Interviewer: The target is an HPt domain-containing protein from Bacteroidota: MTLKSKLDFRYLETMAAGDPKTIKTLLEGLRSELRDDLPRARLLLQAKDWAGLERFCHHFKSTLSFSGHAALVAANESLWKIAKQQGKSSTDTDALLKKMEQYANLVTQEVNRLLKNS

The starting antibody Fv, numbered sequentially along each chain, is: VH: QVQLVQSGAEVKKPGASVKVSCKASGYIYRFSFIHWVRQAPGQRPEWMGWIYLSQGFTKYSQKFQDRVNLTRDTSASTVFMELINLRFEDTAIYYCIRHGPDGPWGQGTLVTVSS VL: EIVLTQSPLSLPVTLGQPASISCRSSQDLTLSNGETFLNWFQQRPGQSPRRLIYKASNRDSGVPDRFSGSGSGTDFTLRISRVEAEDIGVYYCMQTLHFMFTFGQGTRLEIK

Modelled complex:
């Protein structure tokens, strides 16, 4: 099964060996993680829980490898580096997280479209 | 960081069943896949299936699909592998493996099937 | 199914000498982004498998630098620059490109 999308799902498709049921499971899992876990990153940032945020970003990297969205992957890595430095950065971390939330919404919209047409 | 701790060795008779547990000792995220692999004496490891922790979806090897059942208890961060109608050739070490670049292996559970 | 074929299946070596193990894959294990989904495991007698190499060439934590991995696409090599007594065991290649993991037959390393 090959997904028709502007996002790059080739990693997800390859890991699933093209199996339609596995692809659907991965897309549903990705959507669920984006919906349920990304708000936790905002709570961690607001609490300045840098150790918690570092652990979140480390896990989220694996999830985002399936997302097909390179800018979202890069933003998560930037946030991870900031968390490792206990928030010491010239980067506006709230703006970075807002950008991540926007990218995640775009990924979710595309996943919803793909799941509807399957 | 995450360790997978499996239940202890089992001795079973042919025709019985076995249920092996695999508990994550640490924080594990819901978007996680746990694989099960076994290794019989003198043979290469072979893949049995995976379970998706968040929703409990499973995929099984064609060889095992009629005899294996993977389940999970998300409140205890634990996965279970049940193998029914045991045969002598099911004697093996069974491993759980968390999918990922750094995914740990459990320590293994020896299941011995003997009369 | 991705088939992994190891050679040799038995490898007697003299202590202090190099050793080399081949793994061939029936499918390309390298994605367009350059990532390669080939791992090497060591299994000492009576022990669980220990990952030595991931992504074809990266040593896992705590693995001595005498172990190295190379290759891309379908052909891969594990090298031990100087074999030590503790290196006795069986070595497996493993692919994780697909969720259905597969393993090579294993190469038994023995000291002459």
């Amino acid at each position: 099964m090959t997904l028709k999308s502007k996002l790059d799902f080739r990693y997800l498709e390859t890991m699933a060996a093209g199996d339609p049921k596995t692809i659907k499971t991965l897309l549903e899992g990705l959507r669920s993680e984006l919906r349920d876990d990304l708000p936790r990153a905002r709570l961690l940032l607001q609490a300045k829980d840098w150790a918690g945020l570092e652990r979140f970003c480390h896990h989220f990297k694996s999830t985002l490898s399936f997302s097909g969205h390179a800018a979202l992957v890069a933003a998560n890595e930037s946030l991870w580096k900031i968390a490792k430095q206990q928030g010491k950065s010239s980067t506006d971390t709230d703006a970075l997280l807002k950008k991540m939330e926007q990218y995640a919404n775009l990924v979710t919209q595309e996943v919803n479209r793909l799941l509807k047409n399957s | 960081q995450v360790q997978l701790v499996q239940s202890g060795a089992e001795v079973k008779k042919p025709g019985a069943s076995v249920k092996v547990s695999c508990k994550a000792s640490g924080y594990i995220y819901r978007f996680s896949f746990i694989h099960w692999v076994r290794q019989a004496p003198g043979q290469r490891p072979e893949w049995m299936g995976w379970i998706y922790l968040s929703q409990g979806f499973t995929k099984y090897s064609q060889k095992f699909q009629d005899r294996v059942n993977l389940t999970r208890d998300t409140s205890a961060s634990t996965v279970f592998m049940e193998l029914i109608n045991l045969r002598f050739e099911d004697t093996a070490i069974y491993y759980c493996i968390r999918h990922g670049p750094d995914g740990p292996w459990g320590q293994g559970t020896l299941v011995t099937v003997s009369s | 199914e991705i088939v992994l074929t190891q050679s040799p299946l038995s490898l007697p070596v003299t202590l202090g000498q190099p050793a080399s193990i081949s793994c061939r894959s029936s499918q390309d294990l390298t994605l367009s982004n350059g990532e390669t989904f080939l791992n090497w495991f060591q299994q000492r007698p009576g022990q669980s498998p220990r990952r030595l190499i991931y992504k074809a060439s990266n040593r896992d934590s705590g693995v001595p630098d005498r172990f190295s991995g190379s290759g891309s696409g379908t052909d891969f090599t594990l090298r031990i620059s100087r074999v030590e007594a503790e290196d006795i065991g069986v070595y497996y290649c493993m692919q994780t490109l697909h969720f259905m993991f597969t393993f090579g037959q294993g190469t038994r390393l023995e000291i002459k």

Designer: Every structure and binding effect discussed here is computed rather than measured.

Interviewer: What happens with alanine in place of heavy-chain Ser54 and phenylalanine in place of light-chain Leu97?

Designer: Predicted binding is essentially unchanged, so the starting design remains the parent sequence. Heavy-chain position 54 has no consistent contact either way. Light-chain Leu97 rests against target Thr14, while the larger ring only grazes Thr14 and Tyr11.

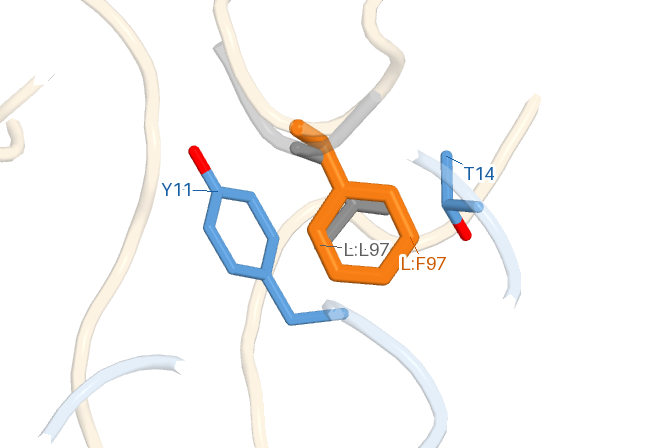
Phenylalanine in place of light-chain Leu97 near target Tyr11 and Thr14, with the old side chain (gray) overlaid on the new (orange) and target residues in blue. Throughout, dashed lines are the polar contacts of just the one model drawn; the text follows the consensus of the predictions, so the two can differ.

Interviewer: And tyrosine in place of heavy-chain Phe31, leucine in place of heavy-chain Phe57 and asparagine in place of light-chain Leu31?

Designer: That variant ranks far lower. Heavy-chain Phe31, in CDR-H1, normally lies against target Gly29, Glu33, Thr63 and Phe66, while the other replaced residues cover target Thr25, Tyr11 and Thr14. No reliable binding arrangement emerges, so the cause is unclear.

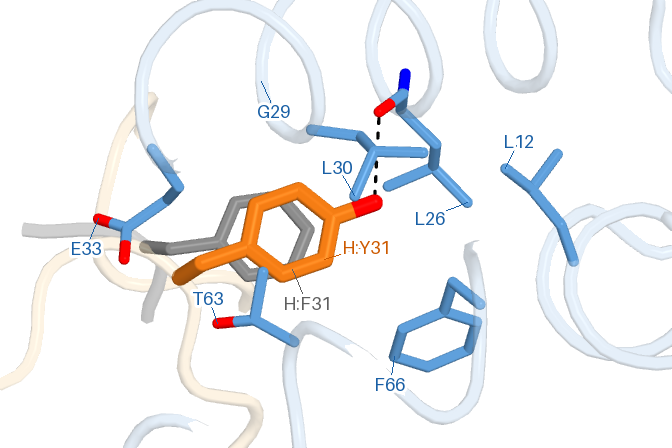
Tyrosine in place of heavy-chain Phe31, with target Gly29, Glu33, Thr63 and Phe66.

Interviewer: What about heavy-chain CDR-H2, with phenylalanine in place of Tyr52 and glutamate in place of Phe57?

Designer: The pair is predicted to strengthen binding and becomes the parent sequence. Phe52 keeps tyrosine's contacts with target Thr25 and Gly29, suggesting the hydroxyl is dispensable. Glu57 still meets Thr25, and heavy-chain Phe31 gains target Leu30. Either mutation could be responsible.

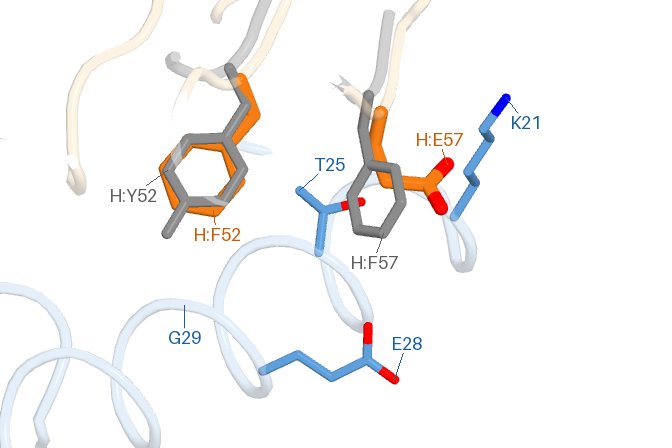
Phenylalanine in place of heavy-chain Tyr52 and glutamate in place of Phe57, near target Lys21, Thr25 and Gly29.

Interviewer: Suppose the heavy chain takes tyrosine in place of Phe31, lysine in place of Phe52 and alanine in place of Ser54.

Designer: Predicted binding is much weaker, with no dependable placement on the target. Both original rings lie against the target helix around Gly29, which Ser54 hardly reaches. A charged lysine may suit that surface poorly, but its effect cannot be separated.

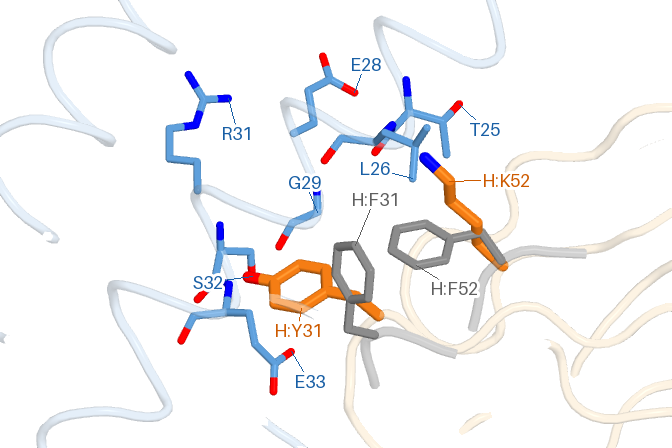
Tyrosine in place of heavy-chain Phe31 and lysine in place of Phe52, overlaid on the parent's pose near target Thr25 and Gly29.

Interviewer: How about valine in place of heavy-chain Pro101, with light-chain phenylalanine in place of Leu31 and leucine in place of Phe99?

Designer: It outperforms the parent sequence in silico, and all three carry forward. Light-chain Phe31 adds target Arg10 to its Tyr11 and Thr14 contacts. Light-chain Leu99 gives up target Phe66 but keeps the packing and backbone hydrogen bond with Met15. Heavy-chain position 101 makes no lasting contact, though replacing proline could alter CDR-H3's shape.

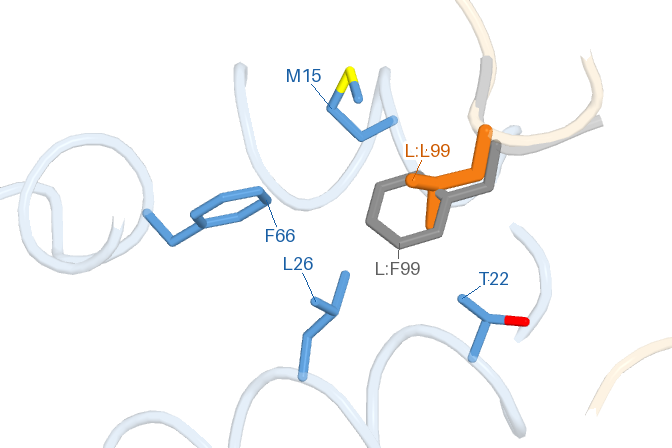
Leucine in place of light-chain Phe99, near target Met15 and Phe66.

Interviewer: Take heavy-chain tyrosine in place of Phe31 and aspartate in place of Ser54, plus isoleucine in place of light-chain Phe31.

Designer: This ranks lower. Heavy-chain Tyr31 keeps the ring's contacts and hydrogen-bonds to the backbone of target Leu26, but burying a hydroxyl costs it its bonds to water. Heavy-chain Asp54 stays peripheral, and light-chain Ile31 only brushes target Tyr11 and Thr14.

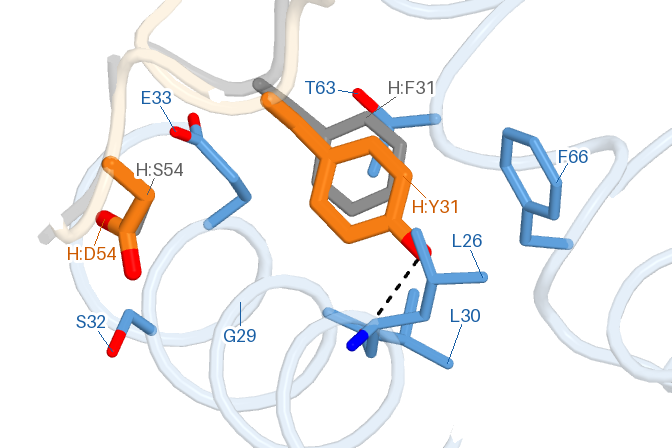
Tyrosine in place of heavy-chain Phe31 and aspartate in place of Ser54, near target Leu26, Ser32 and Glu33.

Interviewer: What follows from tyrosine in place of heavy-chain Phe33 and isoleucine in place of light-chain Leu99?

Designer: They are predicted to impair binding severely. The antibody shifts, and heavy-chain residue 33 moves from target Leu26 to Glu33. Heavy-chain Phe31 loses target Gly29 and Leu30, while light-chain Ile99 still holds Met15. Possibly the hydroxyl is unwelcome beside nonpolar Leu26.

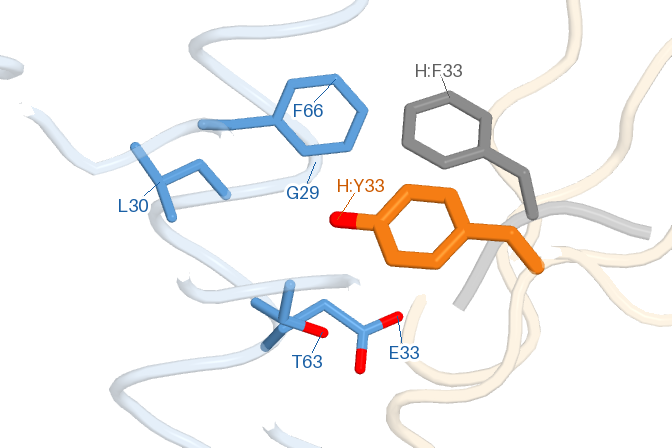
Tyrosine in place of heavy-chain Phe33, with the parent overlaid on the new pose, near target Leu30, Glu33 and Phe66.

Interviewer: And heavy-chain aspartate in place of Ser32, tyrosine in place of Phe33 and proline in place of Phe52?

Designer: The variant underperforms badly in silico, and its position on the target is uncertain. Ser32 scarcely reaches target His59, but the two phenylalanines cover target Thr25, Leu26 and Gly29. Changing both may disrupt that packing, and proline also constrains the backbone.

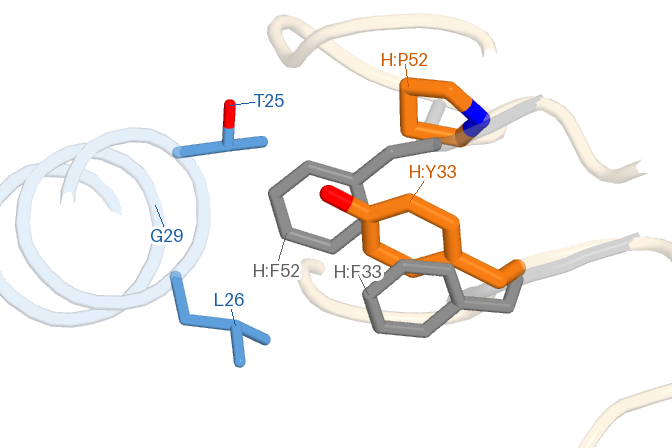
Tyrosine in place of heavy-chain Phe33 and proline in place of Phe52, overlaid on the parent's pose near target Thr25, Leu26 and Gly29.

Interviewer: Consider heavy-chain valine in place of Tyr29 and leucine in place of Phe31, with aspartate in place of light-chain Ser32.

Designer: Predicted binding is far weaker. Heavy-chain Val29 keeps target His59 but loses Phe56, while Leu31 reaches the same residues as phenylalanine. Light-chain Asp32 turns a hydrogen bond with target Arg10 into a salt bridge, but heavy-chain Lys59 loses its bridge to target Asp19.

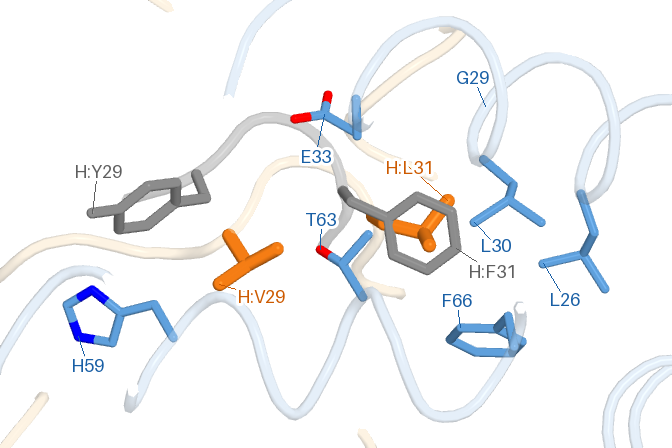
Leucine in place of heavy-chain Phe31 and valine in place of Tyr29, near target Leu30, His59 and Phe66.

Interviewer: What about heavy-chain serine in place of Tyr29 and glutamate in place of Phe31?

Designer: That ranks much lower. Ser29 hydrogen-bonds to target Thr63 but loses Phe56. Glu31 bonds to the backbone of target Leu30, yet brings its negative charge close to target Glu33, where repulsion is plausible.

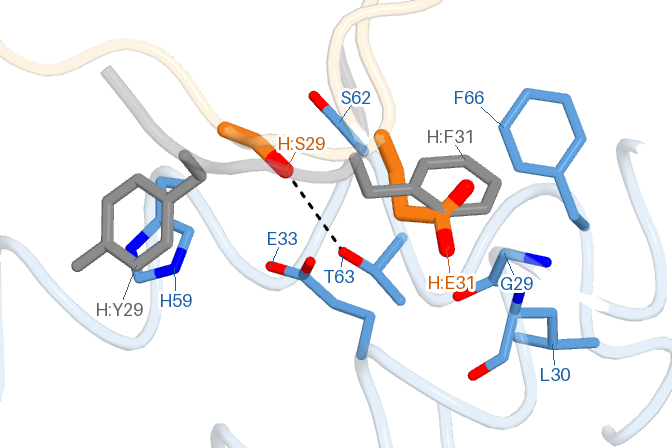
Glutamate in place of heavy-chain Phe31 and serine in place of Tyr29, near target Leu30, Glu33 and Thr63.

Interviewer: And heavy-chain phenylalanine in place of Tyr27, with isoleucine in place of Phe31?

Designer: These are predicted to weaken binding greatly. Position 27 trades a marginal contact with target Arg40 for packing against His59. Ile31 stays nonpolar but loses target Gly29. Glycine leaves a flat patch on a helix, which a ring may cover better than a branched side chain.

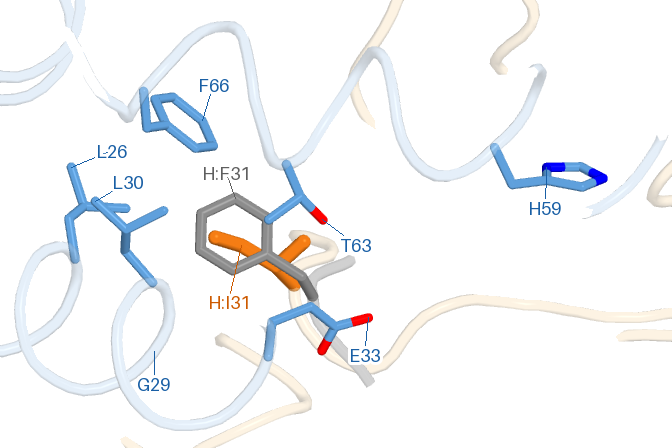
Isoleucine in place of heavy-chain Phe31, near target Gly29, Leu30 and Phe66.

Interviewer: How does the heavy chain fare with arginine in place of Tyr27 and leucine in place of Phe52?

Designer: It underperforms in silico. Arg27 sits against target Arg40, bringing positive charges together. Leu52 only skims target Thr25 and Gly29, and heavy-chain Trp50 loses target Thr22. Repulsion and looser packing could both contribute.

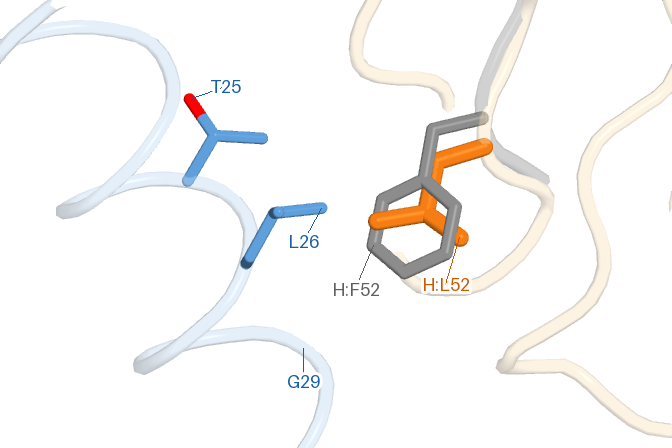
Leucine in place of heavy-chain Phe52, near target Thr25, Leu26 and Gly29.

Interviewer: Take serine in place of heavy-chain Gln55, with light-chain asparagine in place of Ser32 and glycine in place of His98.

Designer: Predicted binding is much weaker. Light-chain Asn32 loses the hydrogen bond to target Arg10, and Gly98 has no side chain to meet target Ala17. Heavy-chain Ser55 retreats from already faint contacts, and Lys59 loses target Asp19. Heavy-chain Glu57 gains target Lys21 and a hydrogen bond to Thr25, apparently without compensating.

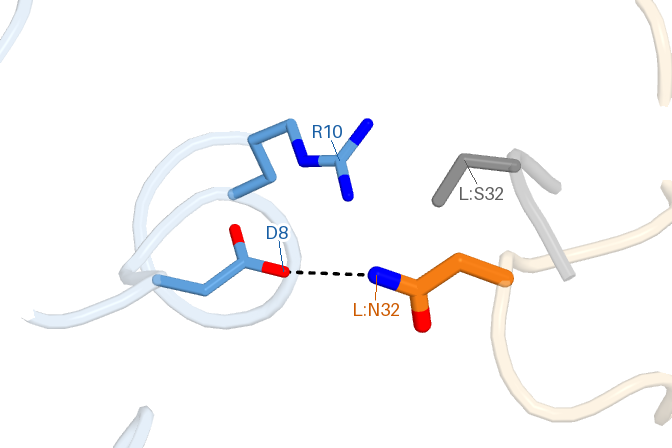
Asparagine in place of light-chain Ser32, with the parent overlaid on the new pose, near target Asp8 and Arg10.

Interviewer: What of heavy-chain glutamate in place of Phe31 and threonine in place of Ser32?

Designer: The variant ranks far lower. Glu31 replaces all the ring's packing with a hydrogen bond to target His59. Position 32 contributes little contact either way, so lost nonpolar packing is the likelier explanation.

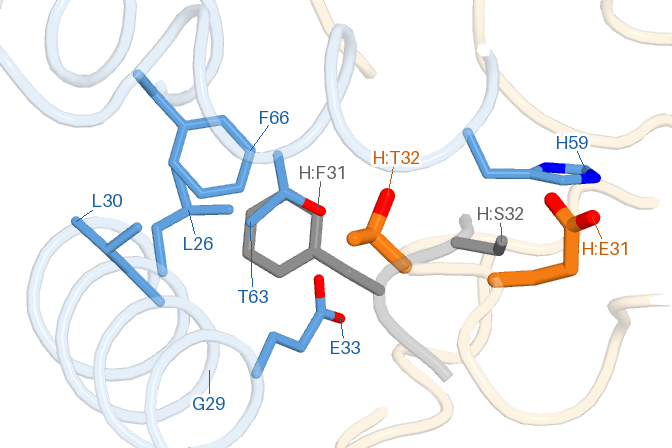
Glutamate in place of heavy-chain Phe31 and threonine in place of Ser32, near target Glu33, His59 and Phe66.

Interviewer: And leucine in place of heavy-chain Phe31 with aspartate in place of light-chain Ser32, leaving heavy-chain Tyr29 alone?

Designer: This too is predicted to impair binding sharply, so the earlier drop does not require losing Tyr29. Heavy-chain Leu31 keeps the same neighbours, and light-chain Asp32 again forms a salt bridge with target Arg10. The contacts don't explain the result.

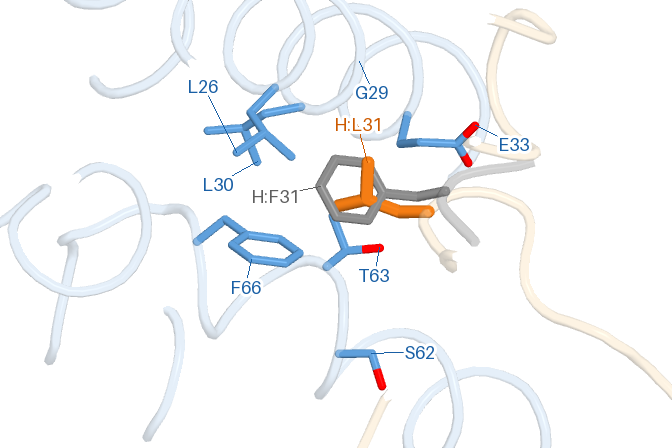
Leucine in place of heavy-chain Phe31, near target Gly29, Leu30, Thr63 and Phe66.

Interviewer: What happens with aspartate in place of heavy-chain Gly100 and alanine in place of light-chain Phe31?

Designer: Predicted binding is stronger, and this becomes the parent sequence. Light-chain Ala31 keeps only target Tyr11, giving up Arg10 and Thr14, while nearby Asn33 gains Tyr11. Heavy-chain position 100 has no persistent contact before or after. Replacing glycine might stiffen CDR-H3, but neither mutation can be credited alone.

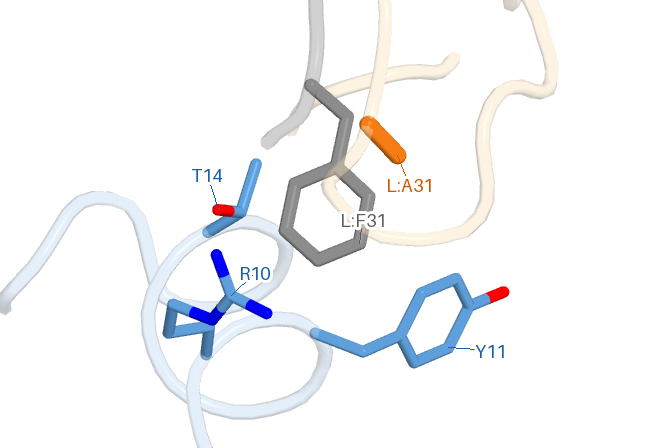
Alanine in place of light-chain Phe31, near target Arg10, Tyr11 and Thr14.

Interviewer: How about arginine in place of heavy-chain Ser54 and tyrosine in place of light-chain Leu99?

Designer: It ranks lower. Heavy-chain Arg54 reaches target Glu33 and Asp36 to form salt bridges, but also approaches positive Arg35. Light-chain Tyr99 spreads over target Thr14, Met15 and Ala17 without the backbone hydrogen bond. The antibody shifts, and light-chain Ala31 and Asn33 lose target Tyr11, perhaps outweighing the gains.

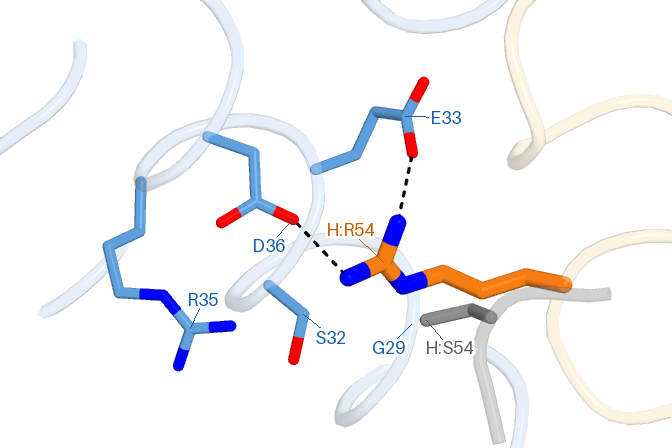
Arginine in place of heavy-chain Ser54, near target Glu33, Arg35 and Asp36.

Interviewer: Which design ranks highest overall?

Designer: The one with heavy-chain Phe52, Glu57, Asp100 and Val101, and light-chain Ala31 and Leu99. It ranks far higher than the start, with a confidently predicted interface: VH: QVQLVQSGAEVKKPGASVKVSCKASGYIYRFSFIHWVRQAPGQRPEWMGWIFLSQGETKYSQKFQDRVNLTRDTSASTVFMELINLRFEDTAIYYCIRHDVDGPWGQGTLVTVSS VL: EIVLTQSPLSLPVTLGQPASISCRSSQDLTASNGETFLNWFQQRPGQSPRRLIYKASNRDSGVPDRFSGSGSGTDFTLRISRVEAEDIGVYYCMQTLHLMFTFGQGTRLEIK

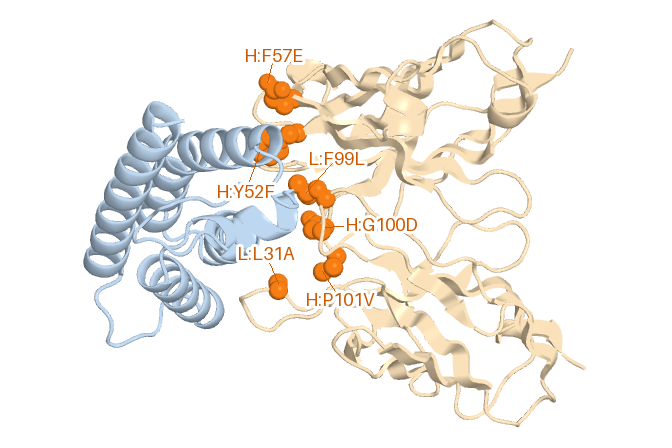
The final complex, with the target pale blue, the antibody pale orange and side chains that differ from the start as orange spheres.

Interviewer: What does this target want from a binder?

Designer: The predictions favor aromatic rings against its helices: heavy-chain Phe31 over target Gly29, Leu30, Thr63 and Phe66, heavy-chain Phe33 on Leu26, and heavy-chain Phe52 on Thr25 and Gly29. Every variant replacing one of these phenylalanines ranks lower, though always alongside other mutations.

They also favor a nonpolar light-chain residue 99 that keeps its backbone bond to target Met15, with light-chain Ser32 at Arg10 and His98 at Ala17. Light-chain position 31 can be small while Tyr11 stays covered. Around these, heavy-chain Tyr29 meets target His59, and heavy-chain Tyr27, Arg30 and Lys59 supply polar partners for target Arg40, Asp36 and Asp19, respectively.

The predictions argue against adding polar groups to the central rings, placing like charges beside target Glu33 or Arg40, and gaining salt bridges at the expense of existing packing.